# Redesigning a Minibinder Against a CsbD Family Protein, Swap by Swap

The target is a CsbD family protein; the sequence shown may be one domain of it.

Target sequence: MGFEDKGRNTVINHLGGAKEQAGRLTGNEELRREGQADQARAKLGEAAEAAKDAAADIGGSIKAAAQQLKDGLGKG

Starting binder sequence: SIIDRLEAVEAKLKDASDLLSEVYDLLDNITSGDDGEDEEVVEIAEEAKELSDIISDLRSIVSSLKSFVKAAS

Every structure and every effect on binding described here was computed from predicted models; none was measured.

1. The first round tried R5Y + G33Q + L58D. On the binder's first helix, Arg5 brushed the target's Asp57, Gly60, Ser61 and Ala64, while Gly33, near that helix's end, had no steady contact. Leu58, on the second helix, packed against the target's Ala55 and Ile58. Together the swaps were expected to reduce affinity, so the starting design stayed the working design. Tyr5 gained a hydrogen bond to Asp57, but Asp58 kept only Ile58, and the binder's Leu65 lost Ser61. A likely reason is that an acidic side chain suits a nonpolar patch poorly.

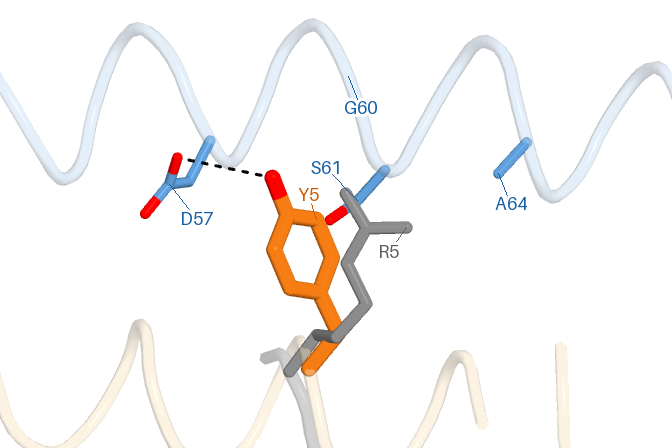
Close-up of R5Y near the target's Asp57, Gly60, Ser61 and Ala64, with the old side chain in gray, the new one in orange and the target in blue. Each close-up shows one of several predicted models, with close polar atoms joined by dashes; the text goes by what most predictions agree on, which may be fewer bonds.

2. Next came G33Y + A48I + V69Y. Gly33 still had no steady contact, and on the second helix Ala48 only grazed the target's Leu44 and Val69 only grazed Ala65. This combination was expected to reduce affinity greatly, and none of it was kept. The model no longer placed the binder reliably, so there are no new contacts to read. All three replacements were bulkier, and crowding may have contributed, though the round can't say at which position.

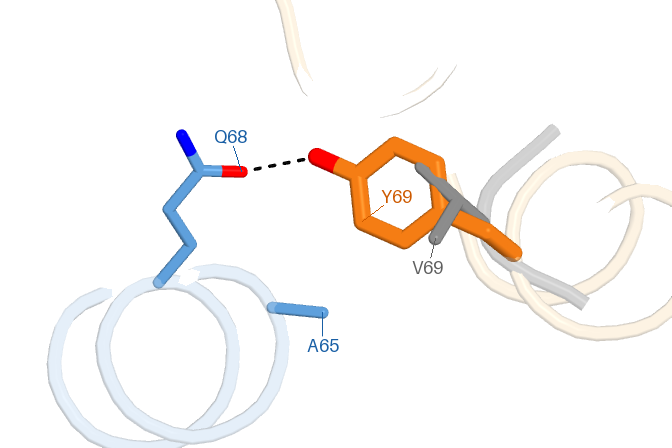
Close-up of V69Y beside the target's Ala65 and Gln68.

3. The third round combined R5T + K12Y + E47I. Arg5 was the same lightly touching residue as before; Lys12, on the first helix, formed a salt bridge with the target's Asp57; Glu47, on the second, packed against Leu44. Predicted affinity was about unchanged, and the working design stayed as it was. Tyr12 replaced the salt bridge with a hydrogen bond to Asp57, others to the backbone of Asp53 and Ala54, and packing against Ala50, Asp53 and Ala54. Thr5 packed against Asp57, and Ile47 kept Leu44. Elsewhere, the binder's Val9 lost Ile58 and its Leu19 lost Ala47, which may have offset the gains.

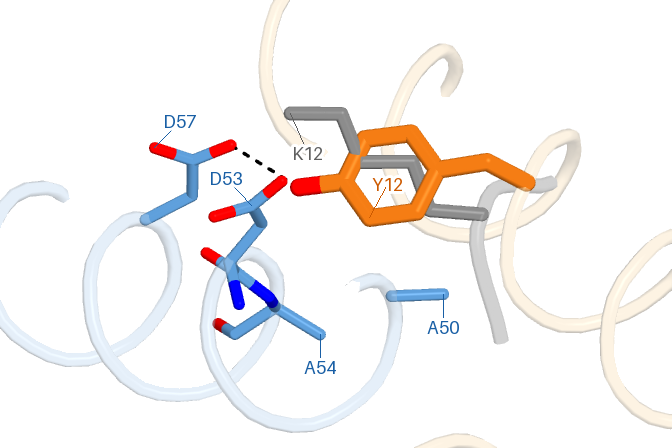
Close-up of K12Y with the target's Ala50, Asp53, Ala54 and Asp57.

4. R5L + E47Y + L58F followed, revisiting three positions: Arg5 at the edge of the contact, Glu47 against the target's Leu44, and Leu58 against Ala55 and Ile58. The trio was expected to reduce affinity and was set aside. Leu5 touched only Ser61, and lightly. Tyr47 still packed against Leu44, and Phe58 still met both Ala55 and Ile58. With the main contacts intact, the contacts don't explain the loss.

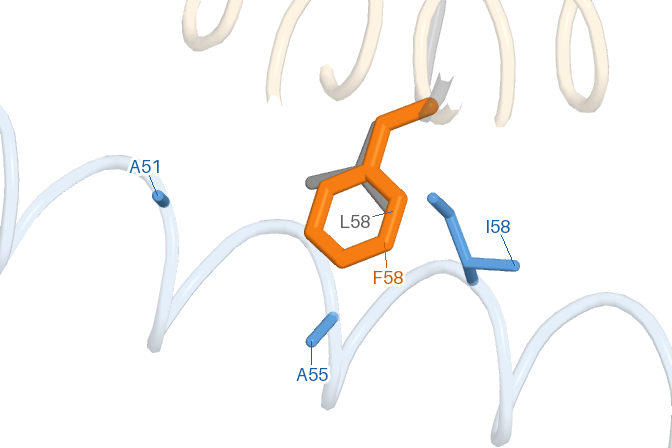
Close-up of L58F with the target's Ala51, Ala55 and Ile58.

5. This round changed only the first helix: I2W + A16I + L19N. Ile2 packed against the target's Ala64, Ala65 and Gln68; Ala16 against Ala47; and Leu19 against Lys43, Glu46 and Ala47. The result was a large expected drop in affinity, and the working design was unchanged. No dependable placement of the binder came back. Two larger side chains and one polar one had entered a closely packed face, a plausible cause, but their effects can't be separated.

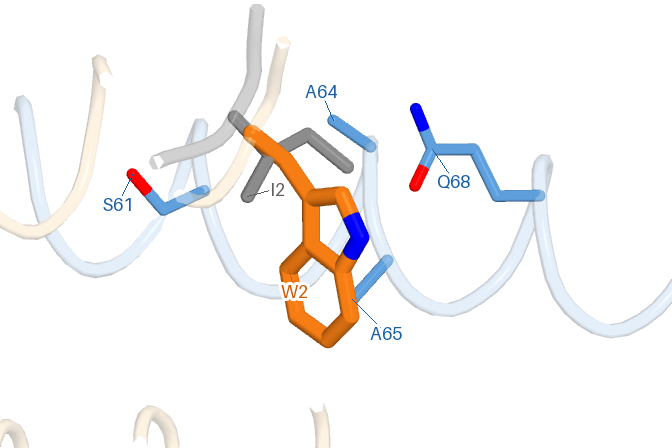
Close-up of I2W with the target's Ser61, Ala64, Ala65 and Gln68.

6. The swaps here were K12N + E22W + I44W. Lys12 paired with the target's Asp57, and Glu22, also on the first helix, packed against Lys43 and formed a salt bridge with it. Ile44, on the second helix, packed against Ala37, Ala40 and Arg41. Affinity was expected to fall sharply, and nothing was carried forward. Again the binder's position could not be trusted. The set removed two charges that had faced opposite charges on the target, which may have mattered, as may the bulk of two tryptophans.

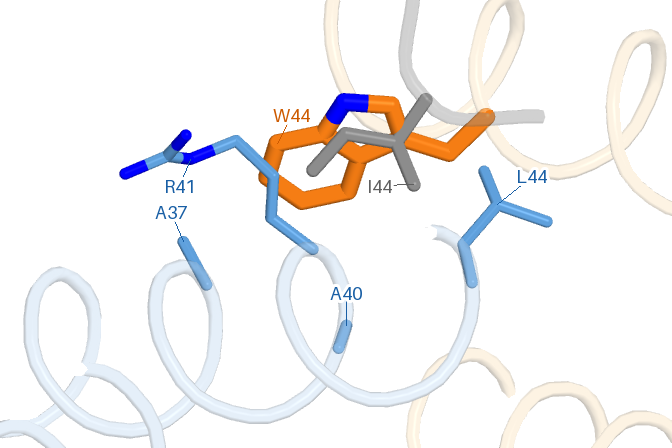
Close-up of I44W with the target's Ala37, Ala40, Arg41 and Leu44.

7. In K12R + I30S + I44R, Lys12 and Ile44 began with the contacts just described, while Ile30, late in the first helix, packed against the target's Arg33, Gln36 and Ala37. The combination was expected to reduce affinity, so the working design stood. Arg12 preserved the salt bridge with Asp57. Ser30 packed only against Arg33, though its backbone made a hydrogen bond to Gln36, and Arg44 merely grazed Leu44. The likeliest explanation is lost nonpolar packing at positions 30 and 44, which this round cannot tell apart.

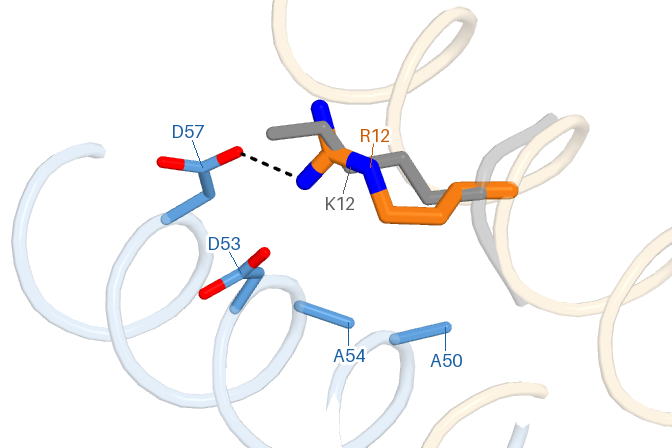
Close-up of K12R with the target's Ala50, Asp53, Ala54 and Asp57.

8. I2S + L19H + N29W again altered the first helix. Ile2 covered the target's Ala64, Ala65 and Gln68, Leu19 covered Lys43, Glu46 and Ala47, and Asn29 lightly touched Arg32 and Gln36. These swaps were expected to reduce affinity by a wide margin and were dropped. The model lost a reliable pose, leaving no contacts to compare. Two nonpolar anchors had become polar, which may have weakened the packing, but the added tryptophan is also a suspect.

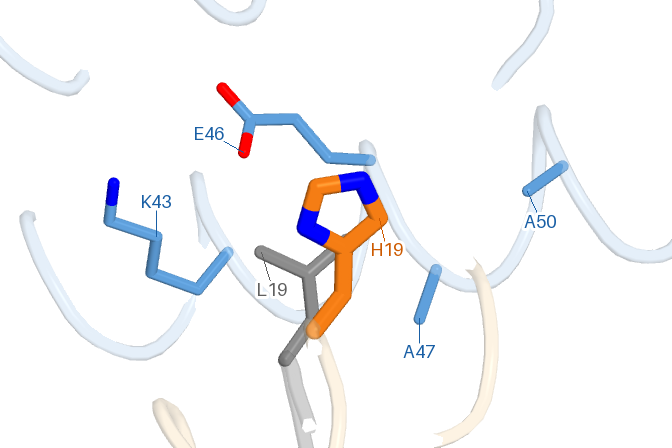
Close-up of L19H with the target's Lys43, Glu46, Ala47 and Ala50.

9. The ninth round made V9T + G33R + D34E. Val9, on the first helix, packed against the target's Ala54, Asp57 and Ile58. Gly33 and Asp34, the latter in the loop between helices, had no steady contact. Together they were expected to enhance affinity, and all three became part of the working design. Thr9 kept all of Val9's contacts. Arg33 formed a salt bridge with Glu29 and packed against Arg32, despite lying near the like charges of Arg24 and Arg32; Glu34 just reached Arg33. The new charge pairing with Glu29 is a reasonable explanation, though no swap was tested alone.

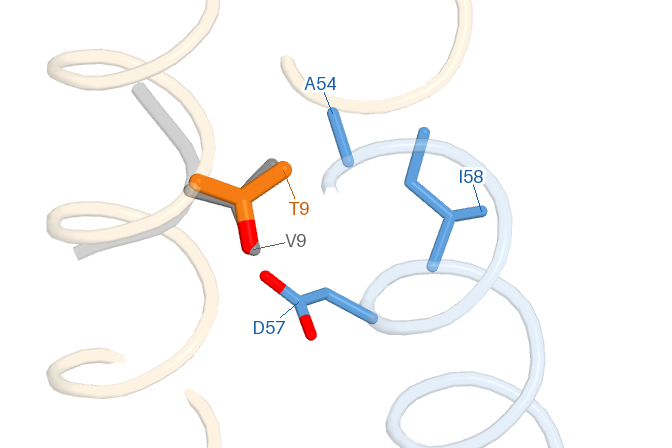
Close-up of V9T with the target's Ala54, Asp57 and Ile58.

10. Three quiet positions came next, in S32A + I55V + D57S. The binder's Ser32, on the first helix, and its Asp57, on the second, had no steady target contact, while Ile55, also on the second, only skimmed the target's Ala51. Predicted affinity hardly moved, and the working design was retained. Val55 still skimmed Ala51, and the other two remained without contact. Small changes away from the main contacts would be expected to matter little.

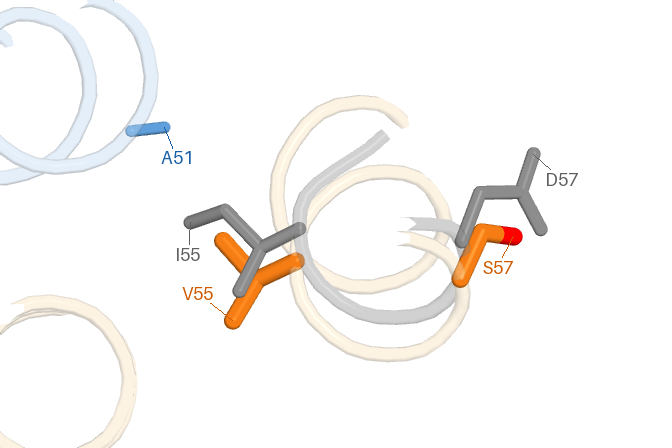
Close-up of I55V and D57S near the target's Ala51.

11. L51M + I61F + L65E all fell on the second helix. Leu51 packed against the target's Ala47 and Ala48, Ile61 touched Ile58 lightly, and Leu65 packed against Ser61 and Ile62. The set was expected to reduce affinity and was not adopted. Met51 kept only Ala48, Phe61 packed against Ile62, and Glu65 lost steady contact. The binder's Ile2 and Leu6 also lost Ala64 and Ser61. Putting a charge where Leu65 had met Ile62 is a likely contributor.

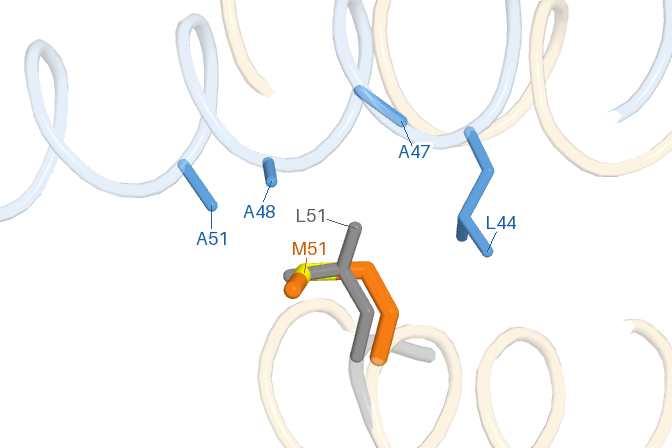
Close-up of L51M with the target's Leu44, Ala47, Ala48 and Ala51.

12. Round twelve tested N29D + V62T + A72L. Asn29 now made hydrogen bonds to the target's Arg32 and Gln36 and packed against Gln36. Val62, on the second helix, packed against Ile58, and Ala72, near the chain's end, had no steady contact. The combination was expected to enhance affinity, and all three swaps joined the working design. Asp29 kept its hydrogen bond to Gln36 but lay near the like charge of Glu20. Thr62 only grazed Ile58, Leu72 brushed Ala65, Gln68 and Leu69, and Thr9 lost Asp57. The added nonpolar reach of Leu72 may have helped, but the contacts are mixed and leave the cause open.

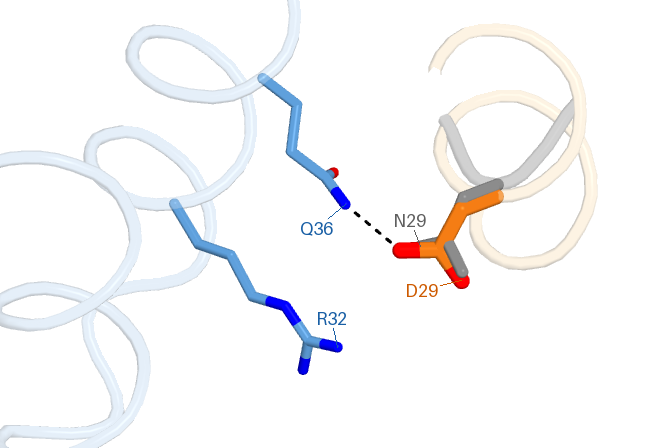
Close-up of N29D with the target's Arg32 and Gln36.

13. I2G + T9I + V23Y returned to the first helix. Ile2 packed against the target's Ala64, Thr9 against Ala54 and Ile58, and Val23 against Ala40, Lys43 and Leu44. Affinity was expected to be reduced severely, and the working design did not change. The binder could not be placed with confidence. Losing the nonpolar side chain at position 2 is one possible cause, alongside the bulkier residues at 9 and 23.

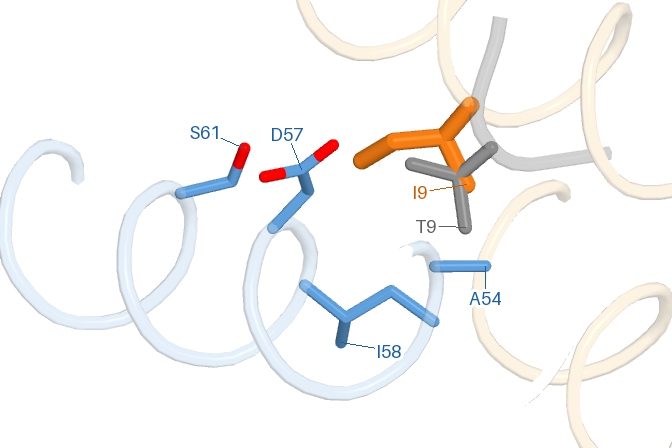
Close-up of T9I with the target's Ala54, Asp57, Ile58 and Ser61.

14. Next were A16V + E22K + L27F, also on the first helix. Ala16 packed against the target's Ala47, Glu22 held Lys43 through packing and a salt bridge, and Leu27 lightly touched Ala40. A large reduction in affinity was expected, and the swaps were discarded. Val16 packed against both Ala47 and Ala50, but Lys22 had only packing against Lys43, and Phe27 lost steady contact. Leu19 also lost Lys43, and Val23 lost Ala40. Replacing an attractive charge pair with two positive charges probably hurt.

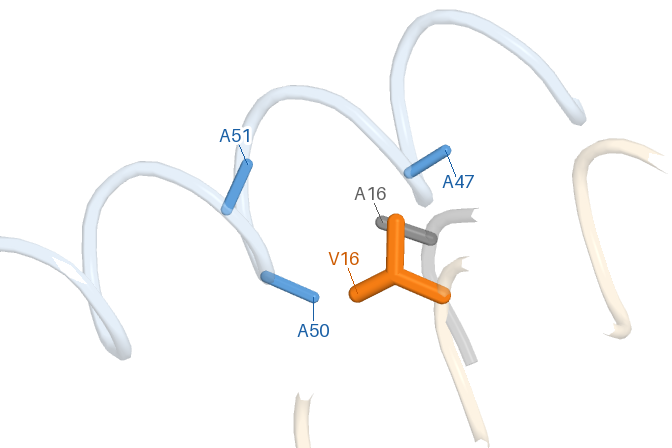
Close-up of A16V with the target's Ala47, Ala50 and Ala51.

15. This round tried L27R + E34K + E40Q. Leu27 skimmed the target's Ala40; Glu34, in the loop, formed a salt bridge with Arg33; and Glu40, on the second helix, formed salt bridges with Arg33 and Arg41 and packed against Arg41. The trio was expected to reduce affinity, and the working design held. Arg27 had no steady contact, Lys34 packed against Arg33 despite their like charges, and Gln40 packed against Ala37 and Arg41 without a salt bridge. Lost acidic charge beside the target's arginines is the probable reason.

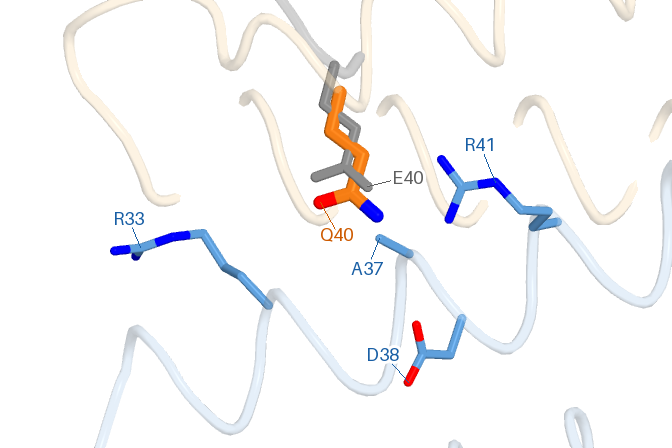
Close-up of E40Q with the target's Arg33, Ala37, Asp38 and Arg41.

16. L19M + I44V + L51E put three nonpolar contacts to the test. Leu19 packed against the target's Lys43, Glu46 and Ala47, Ile44 against Ala40 and Arg41, and Leu51 against Ala47 and Ala48. The change was expected to reduce affinity, so none was kept. Met19 held all three contacts, Val44 only grazed Ala40, Arg41 and Leu44, and Glu51 packed against Leu44 and Ala48. Glu40 also lost its salt bridge with Arg33. A charge set among nonpolar residues at 51 and a shorter side chain at 44 both plausibly contributed.

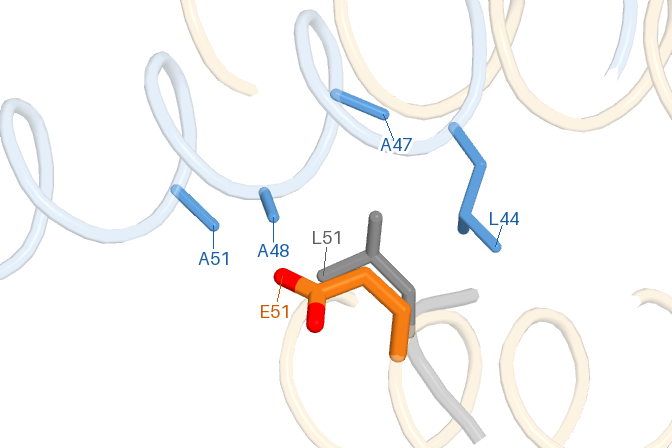
Close-up of L51E with the target's Leu44, Ala47, Ala48 and Ala51.

17. K12H + L20F + E34Q changed two charged residues and one nonpolar one. Lys12 paired with the target's Asp57, Leu20, on the first helix, packed against Ala47, and Glu34 paired with Arg33. Predicted affinity was about level, and the working design remained in place. His12 had no steady contact and Gln34 only grazed Arg33, while Phe20 packed against Leu44 as well as Ala47. Ile44 gained Ala37 but lost Ala40, and Thr9 lost Ile58. Gains and losses may simply have balanced.

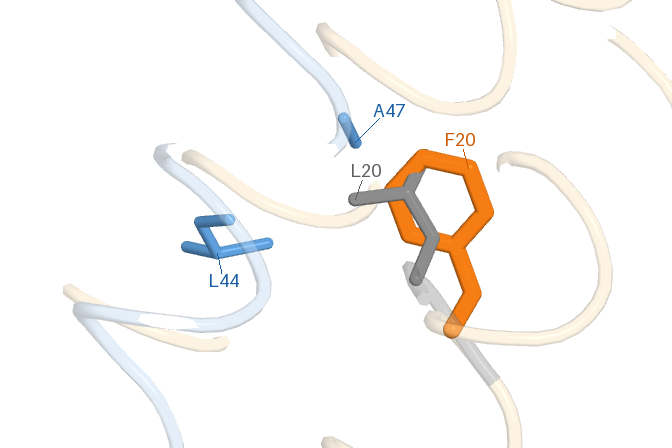
Close-up of L20F with the target's Leu44 and Ala47.

The best design overall was the one set in round twelve, carrying V9T + N29D + G33R + D34E + V62T + A72L. It is expected to bind better than the starting design.

Final binder sequence: SIIDRLEATEAKLKDASDLLSEVYDLLDDITSREDGEDEEVVEIAEEAKELSDIISDLRSITSSLKSFVKALS

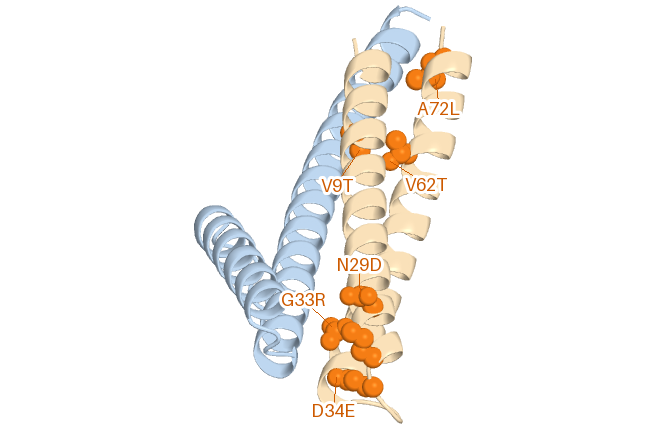
The whole final complex, with the target in pale blue, the binder in pale orange and the side chains that differ from the start as orange spheres.

**What this target wants from a binder**

The predictions favor a nonpolar stripe along both binder helices, facing the target's alanine-rich helices. Positions 2, 19, 30, 44, 51 and 65 carry much of it. Isoleucine or leucine was the best residue tried at each, and polar, charged or differently sized replacements came only in sets that lost predicted affinity. Ala16 is best left small, since both larger residues tried there accompanied large losses.

Charge matters around that stripe. Glu22 facing the target's Lys43, and Glu40 facing Arg33 and Arg41, are worth keeping acidic. Arg33 on the binder can pair with the target's Glu29. Acidic Glu34 suits the target's Arg33, though glutamine there was tolerated in one set. Position 12 is more forgiving: tyrosine and histidine came in sets that held level, while arginine kept the salt bridge in a set that lost affinity.

The main things to avoid are charge within the nonpolar stripe, basic residues facing the target's Lys43 or Arg33, and added bulk where the helices meet closely. Because swaps were always tested in groups, these are leanings rather than proven rules for single positions.